Mutating an antibody Fv against a LexA family protein

The target is a LexA family protein from Pseudomonadota: MTYGLTARQHHCLSSIRDHVERTGVPPSYDELCVALDVASKATVHRLIKALEERGHITRLVHHARSIALVDQAASSVNERVVA

The starting antibody Fv, numbered sequentially along each chain: VH: QVQLQESGPGLVKPSETLSLTCTVSGGSISDSLVKWGWIRQPPGKGLEWIGSIYPGGRTFYNPSLKSRVTISVDTSKNQFSLKMNSMTAADTAVYYCAREESTSSTDSGNYIIKYFGYWGQGTLVTVSS VL: QSALTQPPSVSGAPGQRVAISCTGSSANIGNGDFVHWYQQLPRTAPKLLIYGNSNRASGVPDRFSGSQSGTSASLVITGLQPEDEADYFCQSYDGELGERVFGTGTKVTVL

The predicted pose of the binder on its target:
């Protein structure tokens, strides 16, 4: 169990990762609504904000597919240990 | 235009596994704005949703059937499939594949509307000894 | 399990108006989830008729209309024609169970 992520937040992050692996690009907002089977876009808005605040994703302001995964190898404890 | 076609055996013995395939043409099964679903209709009765699959592989199942059902996707063949274990006479039905649409409601703000926009012809599956 | 309740049958003469009710619960229709309608002609697959309570699918004539209020929805056919003789099913989404729930079905007979 990963502290700091709820089960719903974990599902959202996993959906983003799976979409990038399958297609080579991040999912659009609408694609996430479909992937997560949510009834309201407001749920996706809250999940994306939570993931961004926790450093798992970032947003690219001028991109149609604005979600970007934070590179886990570059953002990991390894960079602190090595430096 | 998207078209869907079911294929598989029309007769299944009790306790055995049903295996059906839906072939999608006129569109890509990898369209990330839709899900792909299975629905059944016993003769003379109503419709029952079995489950749906997102192209990334995540599945959503009818809770009453979940223990017996597996839906999968093969993007290289533009197909998705249904397996249903432990078939009984009560499972005799016409089985439909369908595309599950998801659209935003502009009048209700940010609500997501989920419905079945395209259906296959259906295939009768009879469970008989 | 859970199903939306519809009358088993309704009938009308050509040119008349018929209405089909679809009654749900606070877990689906009453939770603001949308109602969709499907027409099933004899020996054919269902076809989308109305989605999102009141939007007609492509090619559906204006004499078909849908509405929703509270825990119920209604499909209205005005100017009833012989080709409207079919089974009609409503459908909604139960957000708590993630279930797509169909109505019990209504046979429309044209006299």
């Amino acid at each position: 169990m990963t502290y700091g992520l709820t089960a719903r937040q974990h599902h959202c992050l996993s959906s983003i990762r799976d979409h990038v692996e399958r297609t080579g690009v991040p999912p659009s907002y609408d694609e996430l609504c479909v992937a997560l089977d949510v009834a309201s876009k407001a749920t996706v808005h809250r999940l994306i904000k939570a993931l961004e605040e926790r450093g798992h994703i970032t947003r690219l302001v001028h991109h149609a597919r604005s979600i970007a995964l934070v590179d886990q190898a570059a953002s990991s404890v390894n960079e602190r240990v090595v430096a | 235009q998207v078209q869907l076609q079911e294929s598989g055996p029309g007769l299944v013995k009790p306790s055995e596994t049903l295996s059906l395939t839906c072939t999608v043409s006129g569109g890509s099964i990898s369209d990330s704005l839709v899900k792909w679903g299975w629905i059944r209709q016993p003769p003379g009765k109503g419709l029952e949703w079995i489950g749906s699959i997102y192209p990334g592989g995540r599945t959503f199942y009818n809770p009453s059937l979940k223990s017996r059902v597996t839906i999968s996707v093969d993007t290289s063949k533009n197909q998705f499939s249904l397996k249903m274990n432990s078939m009984t006479a009560a499972d005799t039905a016409v089985y439909y594949c369908a595309r599950e649409e998801s659209t935003s409601s502009t009048d209700s703000g940010n609500y997501i509307i989920k419905y079945f926009g395209y259906w296959g012809q259906g295939t009768l599956v009879t469970v008989s000894s | 399990q859970s199903a939306l309740t519809q009358p088993p049958s309704v009938s009308g003469a050509p040119g008349q108006r018929v209405a089909i009710s679809c009654t749900g619960s606070s877990a689906n229709i009453g939770n603001g989830d949308f109602v969709h309608w499907y027409q099933q002609l004899p020996r054919t697959a269902p076809k989308l008729l109305i989605y999102g309570n009141s939007n007609r699918a492509s090619g559906v004539p204006d004499r078909f209309s849908g509405s929703q209020s509270g825990t119920s929805a209604s499909l209205v056919i005005t100017g009833l024609q012989p080709e409207d003789e079919a089974d009609y099913f409503c459908q909604s989404y139960d957000g708590e169970l993630g279930e797509r729930v169909f109505g019990t079905g209504t046979k429309v007979t044209v006299l």

Nothing here has been tested at the bench; every structure and every effect on binding is a model's prediction.

Trial 1. Light-chain Arg100, in CDR-L3, forms a salt bridge with target Asp37. Is it true that p.Arg100Lys would leave binding unaffected? Prediction: no, binding would drop sharply. The variant has no reliable pose. Lysine keeps the charge, so arginine's reach and broad guanidinium group probably matter too.

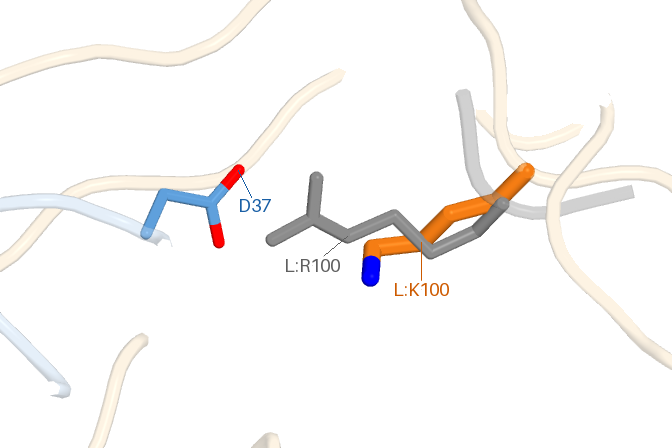
Light-chain p.Arg100Lys overlaid on the earlier pose beside target Asp37, with the old side chain gray, the new one orange and target residues blue. The close-ups each come from a single predicted structure, whose polar contacts are dashed; the text goes by what most predictions agree on, which may be fewer bonds.

Trial 2. In the heavy chain, Leu33 of CDR-H1 rests against target Asp30 and Glu31, and Arg58 of CDR-H2 against target His11. Is a variant with p.Leu33Tyr and p.Arg58Ile worse at binding than the working design? Prediction: yes, much worse. The model cannot place it with confidence. Tyrosine may crowd the target helix, and isoleucine offers His11 no polar partner, but the two effects cannot be separated.

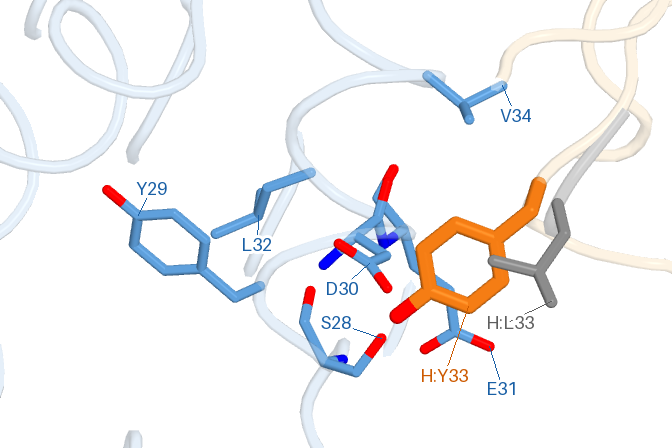
Heavy-chain p.Leu33Tyr overlaid on the earlier pose near target Asp30, Glu31 and Val34.

Trial 3. Heavy-chain Lys35, in CDR-H1, lies against target Val34 and Asp37, hydrogen-bonding to the backbone of the first and forming a salt bridge with the second. Where does p.Lys35Leu stand relative to the working design? Prediction: far behind. No dependable pose emerges. Leucine has the carbon for packing but no charged amino group, which is probably what this site needs.

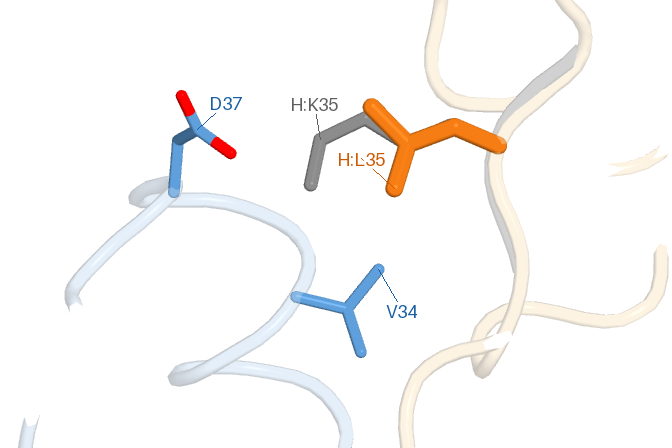
Heavy-chain p.Lys35Leu overlaid on the earlier pose beside target Val34 and Asp37.

Trial 4. Suppose heavy-chain Leu33, which leans on target Asp30 and Glu31, receives p.Leu33Ile alone. What would happen to binding? Prediction: it would probably weaken. The pose is uncertain. Isoleucine is the same size but branches nearer the backbone, suggesting that shape counts here as well as hydrophobicity.

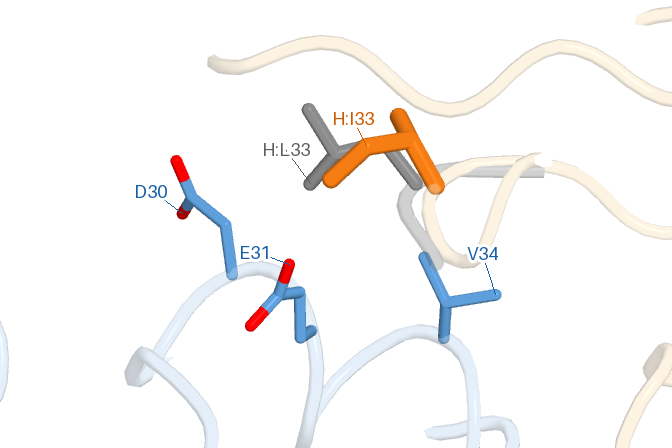
Heavy-chain p.Leu33Ile with target Asp30, Glu31 and Val34.

Trial 5. Heavy-chain Ser32, in CDR-H1, hydrogen-bonds to target His19 and Arg22 and sits against Glu31. Is p.Ser32Lys a gain, a loss or neutral for binding? Prediction: a large loss. The variant finds no convincing placement. Lysine could in principle pair with Glu31, but it probably overfills the space and brings a positive charge close to Arg22.

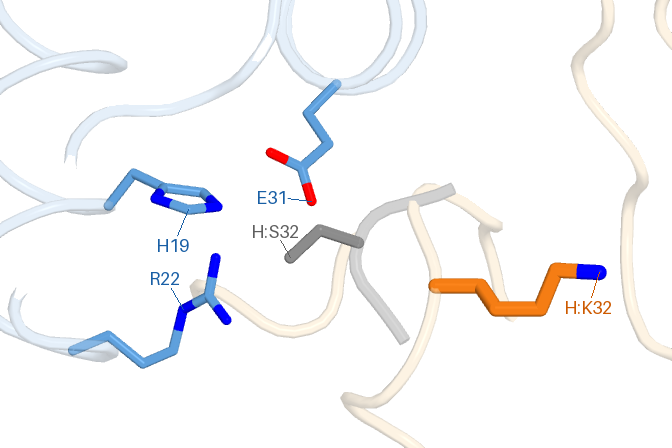
Heavy-chain p.Ser32Lys overlaid on the earlier pose among target His19, Arg22 and Glu31.

Trial 6. Heavy-chain Val34, in CDR-H1, only grazes the target's own Val34. Would p.Val34Ile leave binding unaffected? Prediction: no, binding would fall steeply. No trustworthy pose results, and so faint a contact does not explain why. The valine may help position its heavy-chain neighbours Leu33 and Lys35.

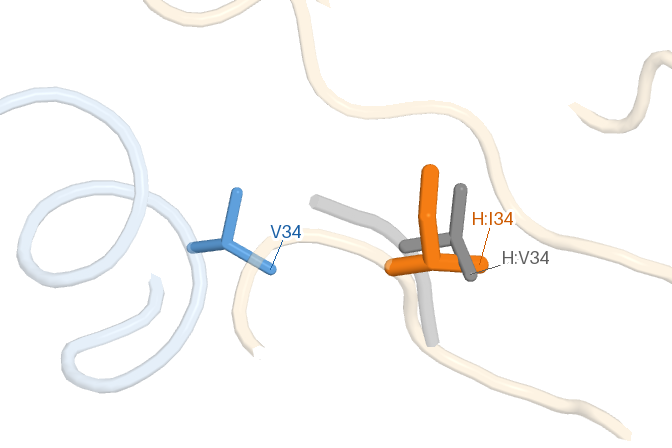
Heavy-chain p.Val34Ile overlaid on the earlier pose beside target Val34.

Trial 7. Heavy-chain Asn110, in CDR-H3, shares a backbone-to-backbone hydrogen bond with target Lys41. Does p.Asn110Asp bind less well than the working design? Prediction: no, it binds better. Asp110 keeps the same bond, so the contacts alone do not account for the gain. A negative charge near Lys41 may help, although no salt bridge appears. The mutation joins the working design.

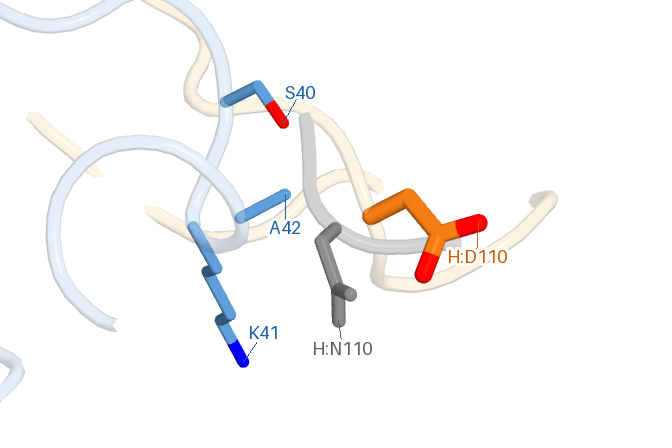
Heavy-chain p.Asn110Asp with target Ser40, Lys41 and Ala42.

Trial 8. Heavy-chain Lys114, in CDR-H3, lies along target Asp37 and hydrogen-bonds to the backbone of Val38. Where does p.Lys114Asn stand against the working design? Prediction: a long way behind. Asn114 hydrogen-bonds to Asp37 but loses Val38, and the loop's contacts shift. Heavy-chain Tyr111 now meets target Asp30 and Cys33, and heavy-chain Asp110 meets Ser40. Meanwhile heavy-chain Ile112 leaves Cys33, and the backbone bonds to target Ala39 and Lys41 disappear. Lysine probably holds CDR-H3 in register, and the new contacts do not make up for that.

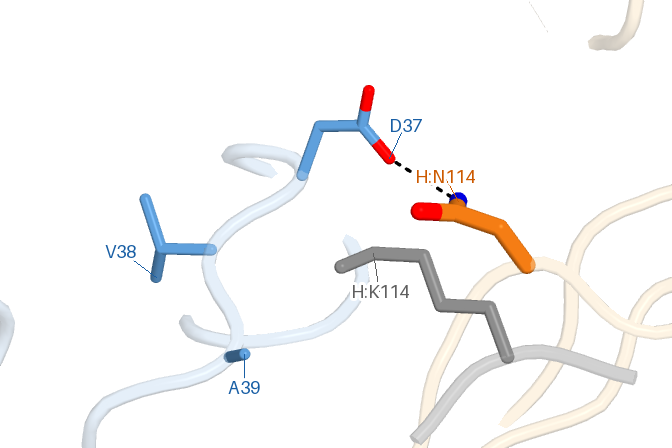
Heavy-chain p.Lys114Asn with target Asp37, Val38 and Ala39.

Trial 9. Suppose light-chain Arg100, the salt-bridge partner of target Asp37, undergoes p.Arg100His. What becomes of binding? Prediction: it would probably weaken greatly. The model settles on no pose. Histidine is shorter and mostly uncharged at neutral pH; taken with the lysine result, this suggests a need for both charge and arginine's geometry.

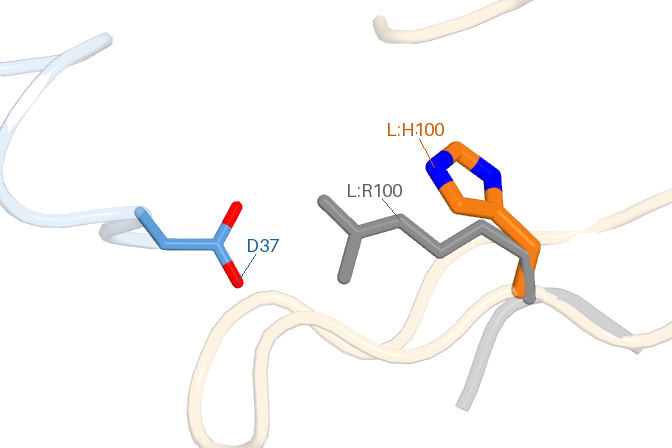
Light-chain p.Arg100His overlaid on the earlier pose beside target Asp37.

Trial 10. Heavy-chain Lys35 and Lys114 both touch target Asp37, and bond to the backbones of target Val34 and Val38 respectively. Is p.Lys35Gln with p.Lys114Arg a gain, a loss or neutral? Prediction: a heavy loss. The placement is unreliable. Glutamine cannot form the salt bridge of Lys35, which may be explanation enough; arginine at 114 cannot be judged separately.

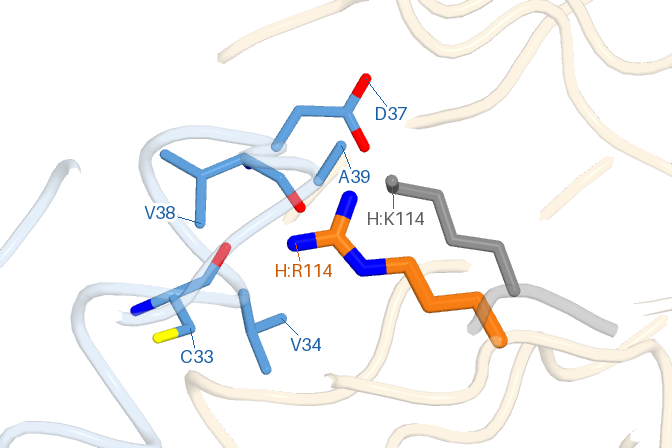
Heavy-chain p.Lys114Arg overlaid on the earlier pose near target Asp37, Val38 and Ala39.

Trial 11. Heavy-chain Val34 makes only a glancing contact with target Val34. Is it true that p.Val34Ser would leave binding as it is? Prediction: no, binding would drop a great deal. There is no credible pose to inspect. A larger side chain and a smaller, polar one both fare badly, which suggests that valine's fit supports the shape of CDR-H1.

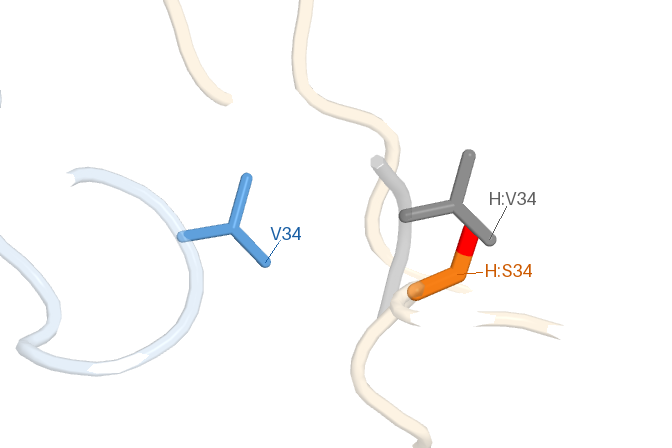
Heavy-chain p.Val34Ser with target Val34.

Trial 12. Heavy-chain Lys35 links the backbone of target Val34 with the carboxylate of Asp37. Is p.Lys35Gly a poorer binder than the working design? Prediction: yes, far poorer. The model cannot dock it confidently. Glycine gives up packing as well as charge, and like leucine and glutamine it lacks the amino group that probably anchors this position.

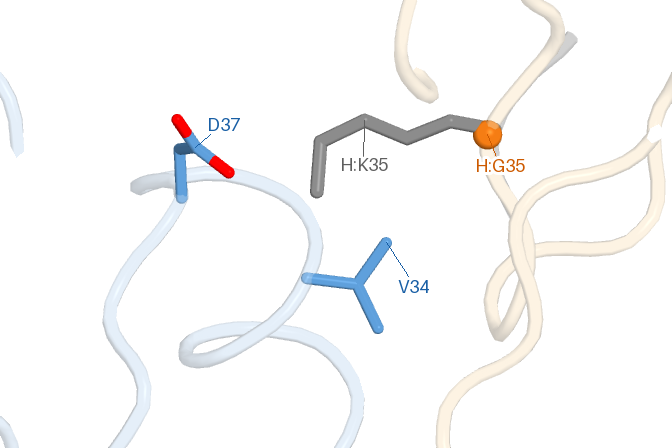
Heavy-chain p.Lys35Gly with target Val34 and Asp37.

Trial 13. Heavy-chain Pro55, in CDR-H2, has no consistent contact with the target. Where does p.Pro55Val stand relative to the working design? Prediction: ahead. Val55 brushes target Arg22, a small contact to explain the gain. Removing proline's backbone constraint may also let the loop settle better. This mutation is carried forward alongside p.Asn110Asp.

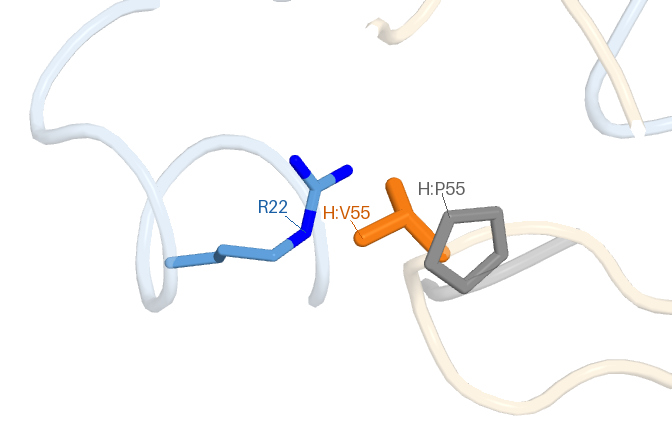
Heavy-chain p.Pro55Val with target Arg22.

Trial 14. Heavy-chain Tyr54, in CDR-H2, covers target Val34 and Ala35. Suppose p.Tyr54Asn is introduced; what happens to binding? Prediction: it would likely weaken. Asn54 scarcely reaches Ala35, and CDR-H3 rearranges. Heavy-chain Ser104 and Ile112 pick up target Asp30, and heavy-chain Tyr111 replaces Ile112 against target Ser40, while heavy-chain Lys114 lets go of target Asp37 and Val38. A ring probably covers this nonpolar patch better than a small amide.

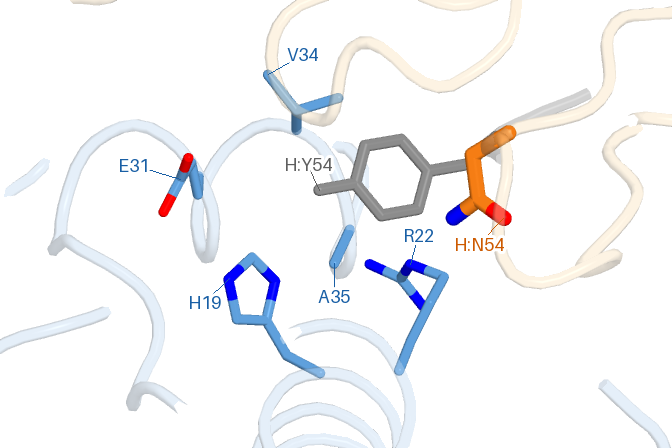
Heavy-chain p.Tyr54Asn with target Val34 and Ala35, and nearby His19, Arg22 and Glu31.

Trial 15. Heavy-chain Tyr54 rests on target Val34 and Ala35. Heavy-chain Ile112, in CDR-H3, nestles among target Cys33 and Val38 through Lys41, bonding backbone to backbone with Ala39. Is p.Tyr54Asp with p.Ile112Arg a gain, a loss or neutral? Prediction: a severe loss. No pose is secure. Both mutations put charge where nonpolar surface was packed, and arginine may also repel Lys41; either or both could be responsible.

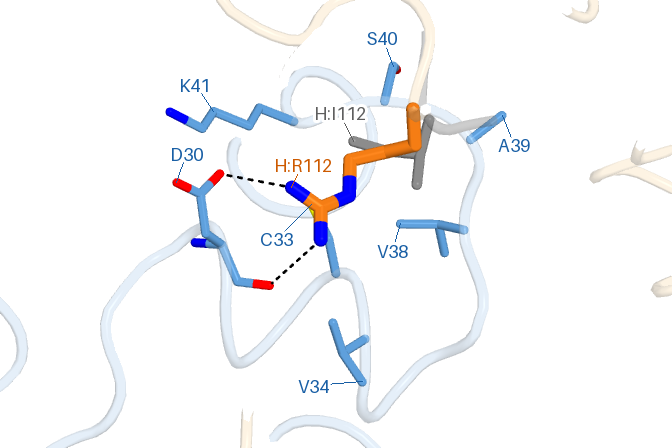
Heavy-chain p.Ile112Arg with target Cys33, Val38, Ala39, Ser40 and Lys41.

Trial 16. Heavy-chain Asp31, in CDR-H1, has no lasting target contact, while heavy-chain Lys35 holds target Val34 and Asp37. Would p.Asp31Ser with p.Lys35Gln leave binding unchanged? Prediction: no, it would decline sharply. The pose is again in doubt. Every variant lacking Lys35 fares this way, so that mutation is the likelier cause, though Ser31 is never tested alone.

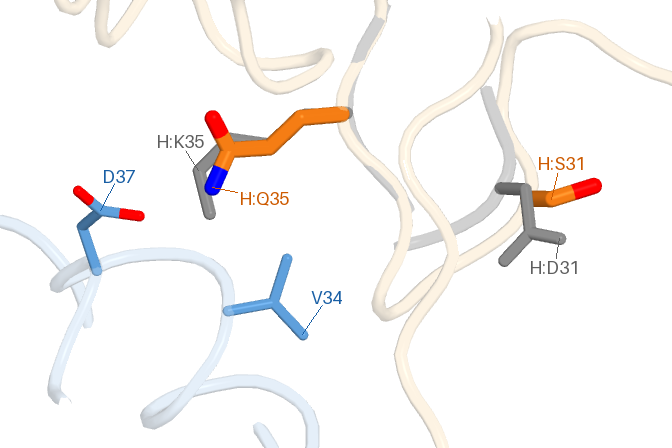
Heavy-chain p.Asp31Ser and p.Lys35Gln overlaid on the earlier pose near target Val34 and Asp37.

Trial 17. Heavy-chain Val55 lightly touches target Arg22. Is p.Val55Gln worse at binding than the working design? Prediction: no, it is about equivalent. Gln55 skims target His19 and Arg22, and heavy-chain Ser32 gains a hydrogen bond to target Glu31. Such different side chains performing alike suggests that leaving proline matters more than the replacement chosen. The working design keeps valine.

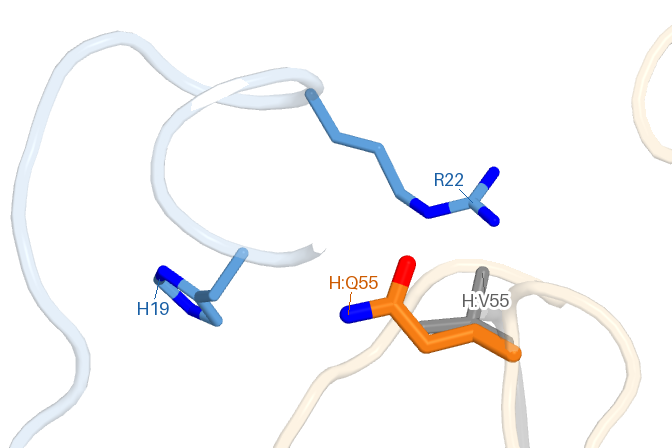
Heavy-chain p.Val55Gln with target His19 and Arg22.

Trial 18. Heavy-chain Tyr54 lies over target Val34 and Ala35, and heavy-chain Arg58 rests on and hydrogen-bonds to target His11. Where does p.Tyr54His with p.Arg58Asn stand against the working design? Prediction: ahead. His54 preserves the packing on Val34 and Ala35. Asn58 keeps His11 and adds hydrogen bonds to target Ser15 and the backbone of Ala35, and heavy-chain Phe60 now reaches target Leu36. A retained ring and a compact amide may let CDR-H2 sit closer, but neither mutation can be credited alone. Both are carried forward.

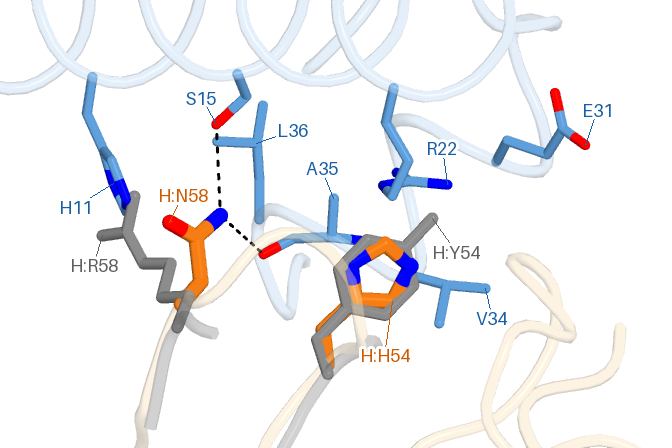
Heavy-chain p.Tyr54His and p.Arg58Asn with target His11, Ser15, Val34, Ala35 and Leu36.

The best design overall carries heavy-chain p.Tyr54His, p.Pro55Val, p.Arg58Asn and p.Asn110Asp, with the light chain unchanged. It is predicted to bind far better than the starting design, and its modelled interface is confident.

Its sequence is: VH: QVQLQESGPGLVKPSETLSLTCTVSGGSISDSLVKWGWIRQPPGKGLEWIGSIHVGGNTFYNPSLKSRVTISVDTSKNQFSLKMNSMTAADTAVYYCAREESTSSTDSGDYIIKYFGYWGQGTLVTVSS VL: QSALTQPPSVSGAPGQRVAISCTGSSANIGNGDFVHWYQQLPRTAPKLLIYGNSNRASGVPDRFSGSQSGTSASLVITGLQPEDEADYFCQSYDGELGERVFGTGTKVTVL

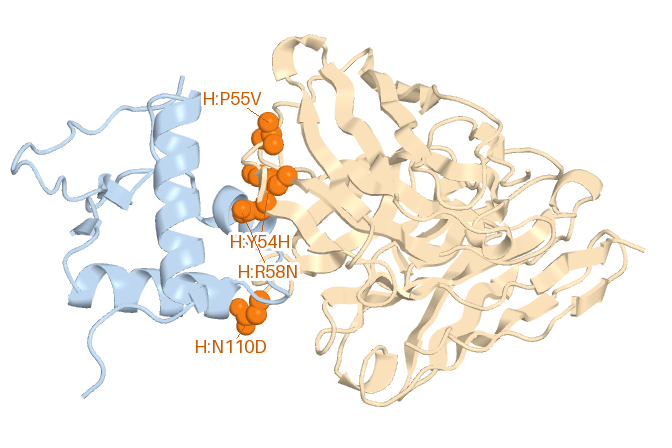
The whole final complex, with the target pale blue, the binder pale orange and the side chains that differ from the start as orange spheres.

What, then, does this target want from a binder? The predictions favor positive charge of the right shape around Asp37, in the target's loop: lysine at heavy-chain 35 and 114 and arginine at light-chain 100. All three form salt bridges with it in the final model, while light-chain Tyr93 bonds to its backbone. Further along, they favor a CDR-H3 that pairs with the backbone of target Ala39 and Lys41, with nonpolar Ile112 packed in and aspartate at 110.

Against the target's helices, the predictions favor small, polar Ser32, Leu33 and the apparently structural Val34 in CDR-H1. In CDR-H2 they favor a ring at 54 over target Val34 and Ala35, and valine or glutamine over proline at 55. Asparagine at 58, seen only together with His54, supplies hydrogen bonds to target His11, Ser15 and Ala35.

They argue against removing charge around target Asp37, putting a long positive side chain at heavy-chain 32, or giving up the ring at heavy-chain 54. Even conservative swaps at light-chain 100 and heavy-chain 33 and 34 are expected to weaken binding.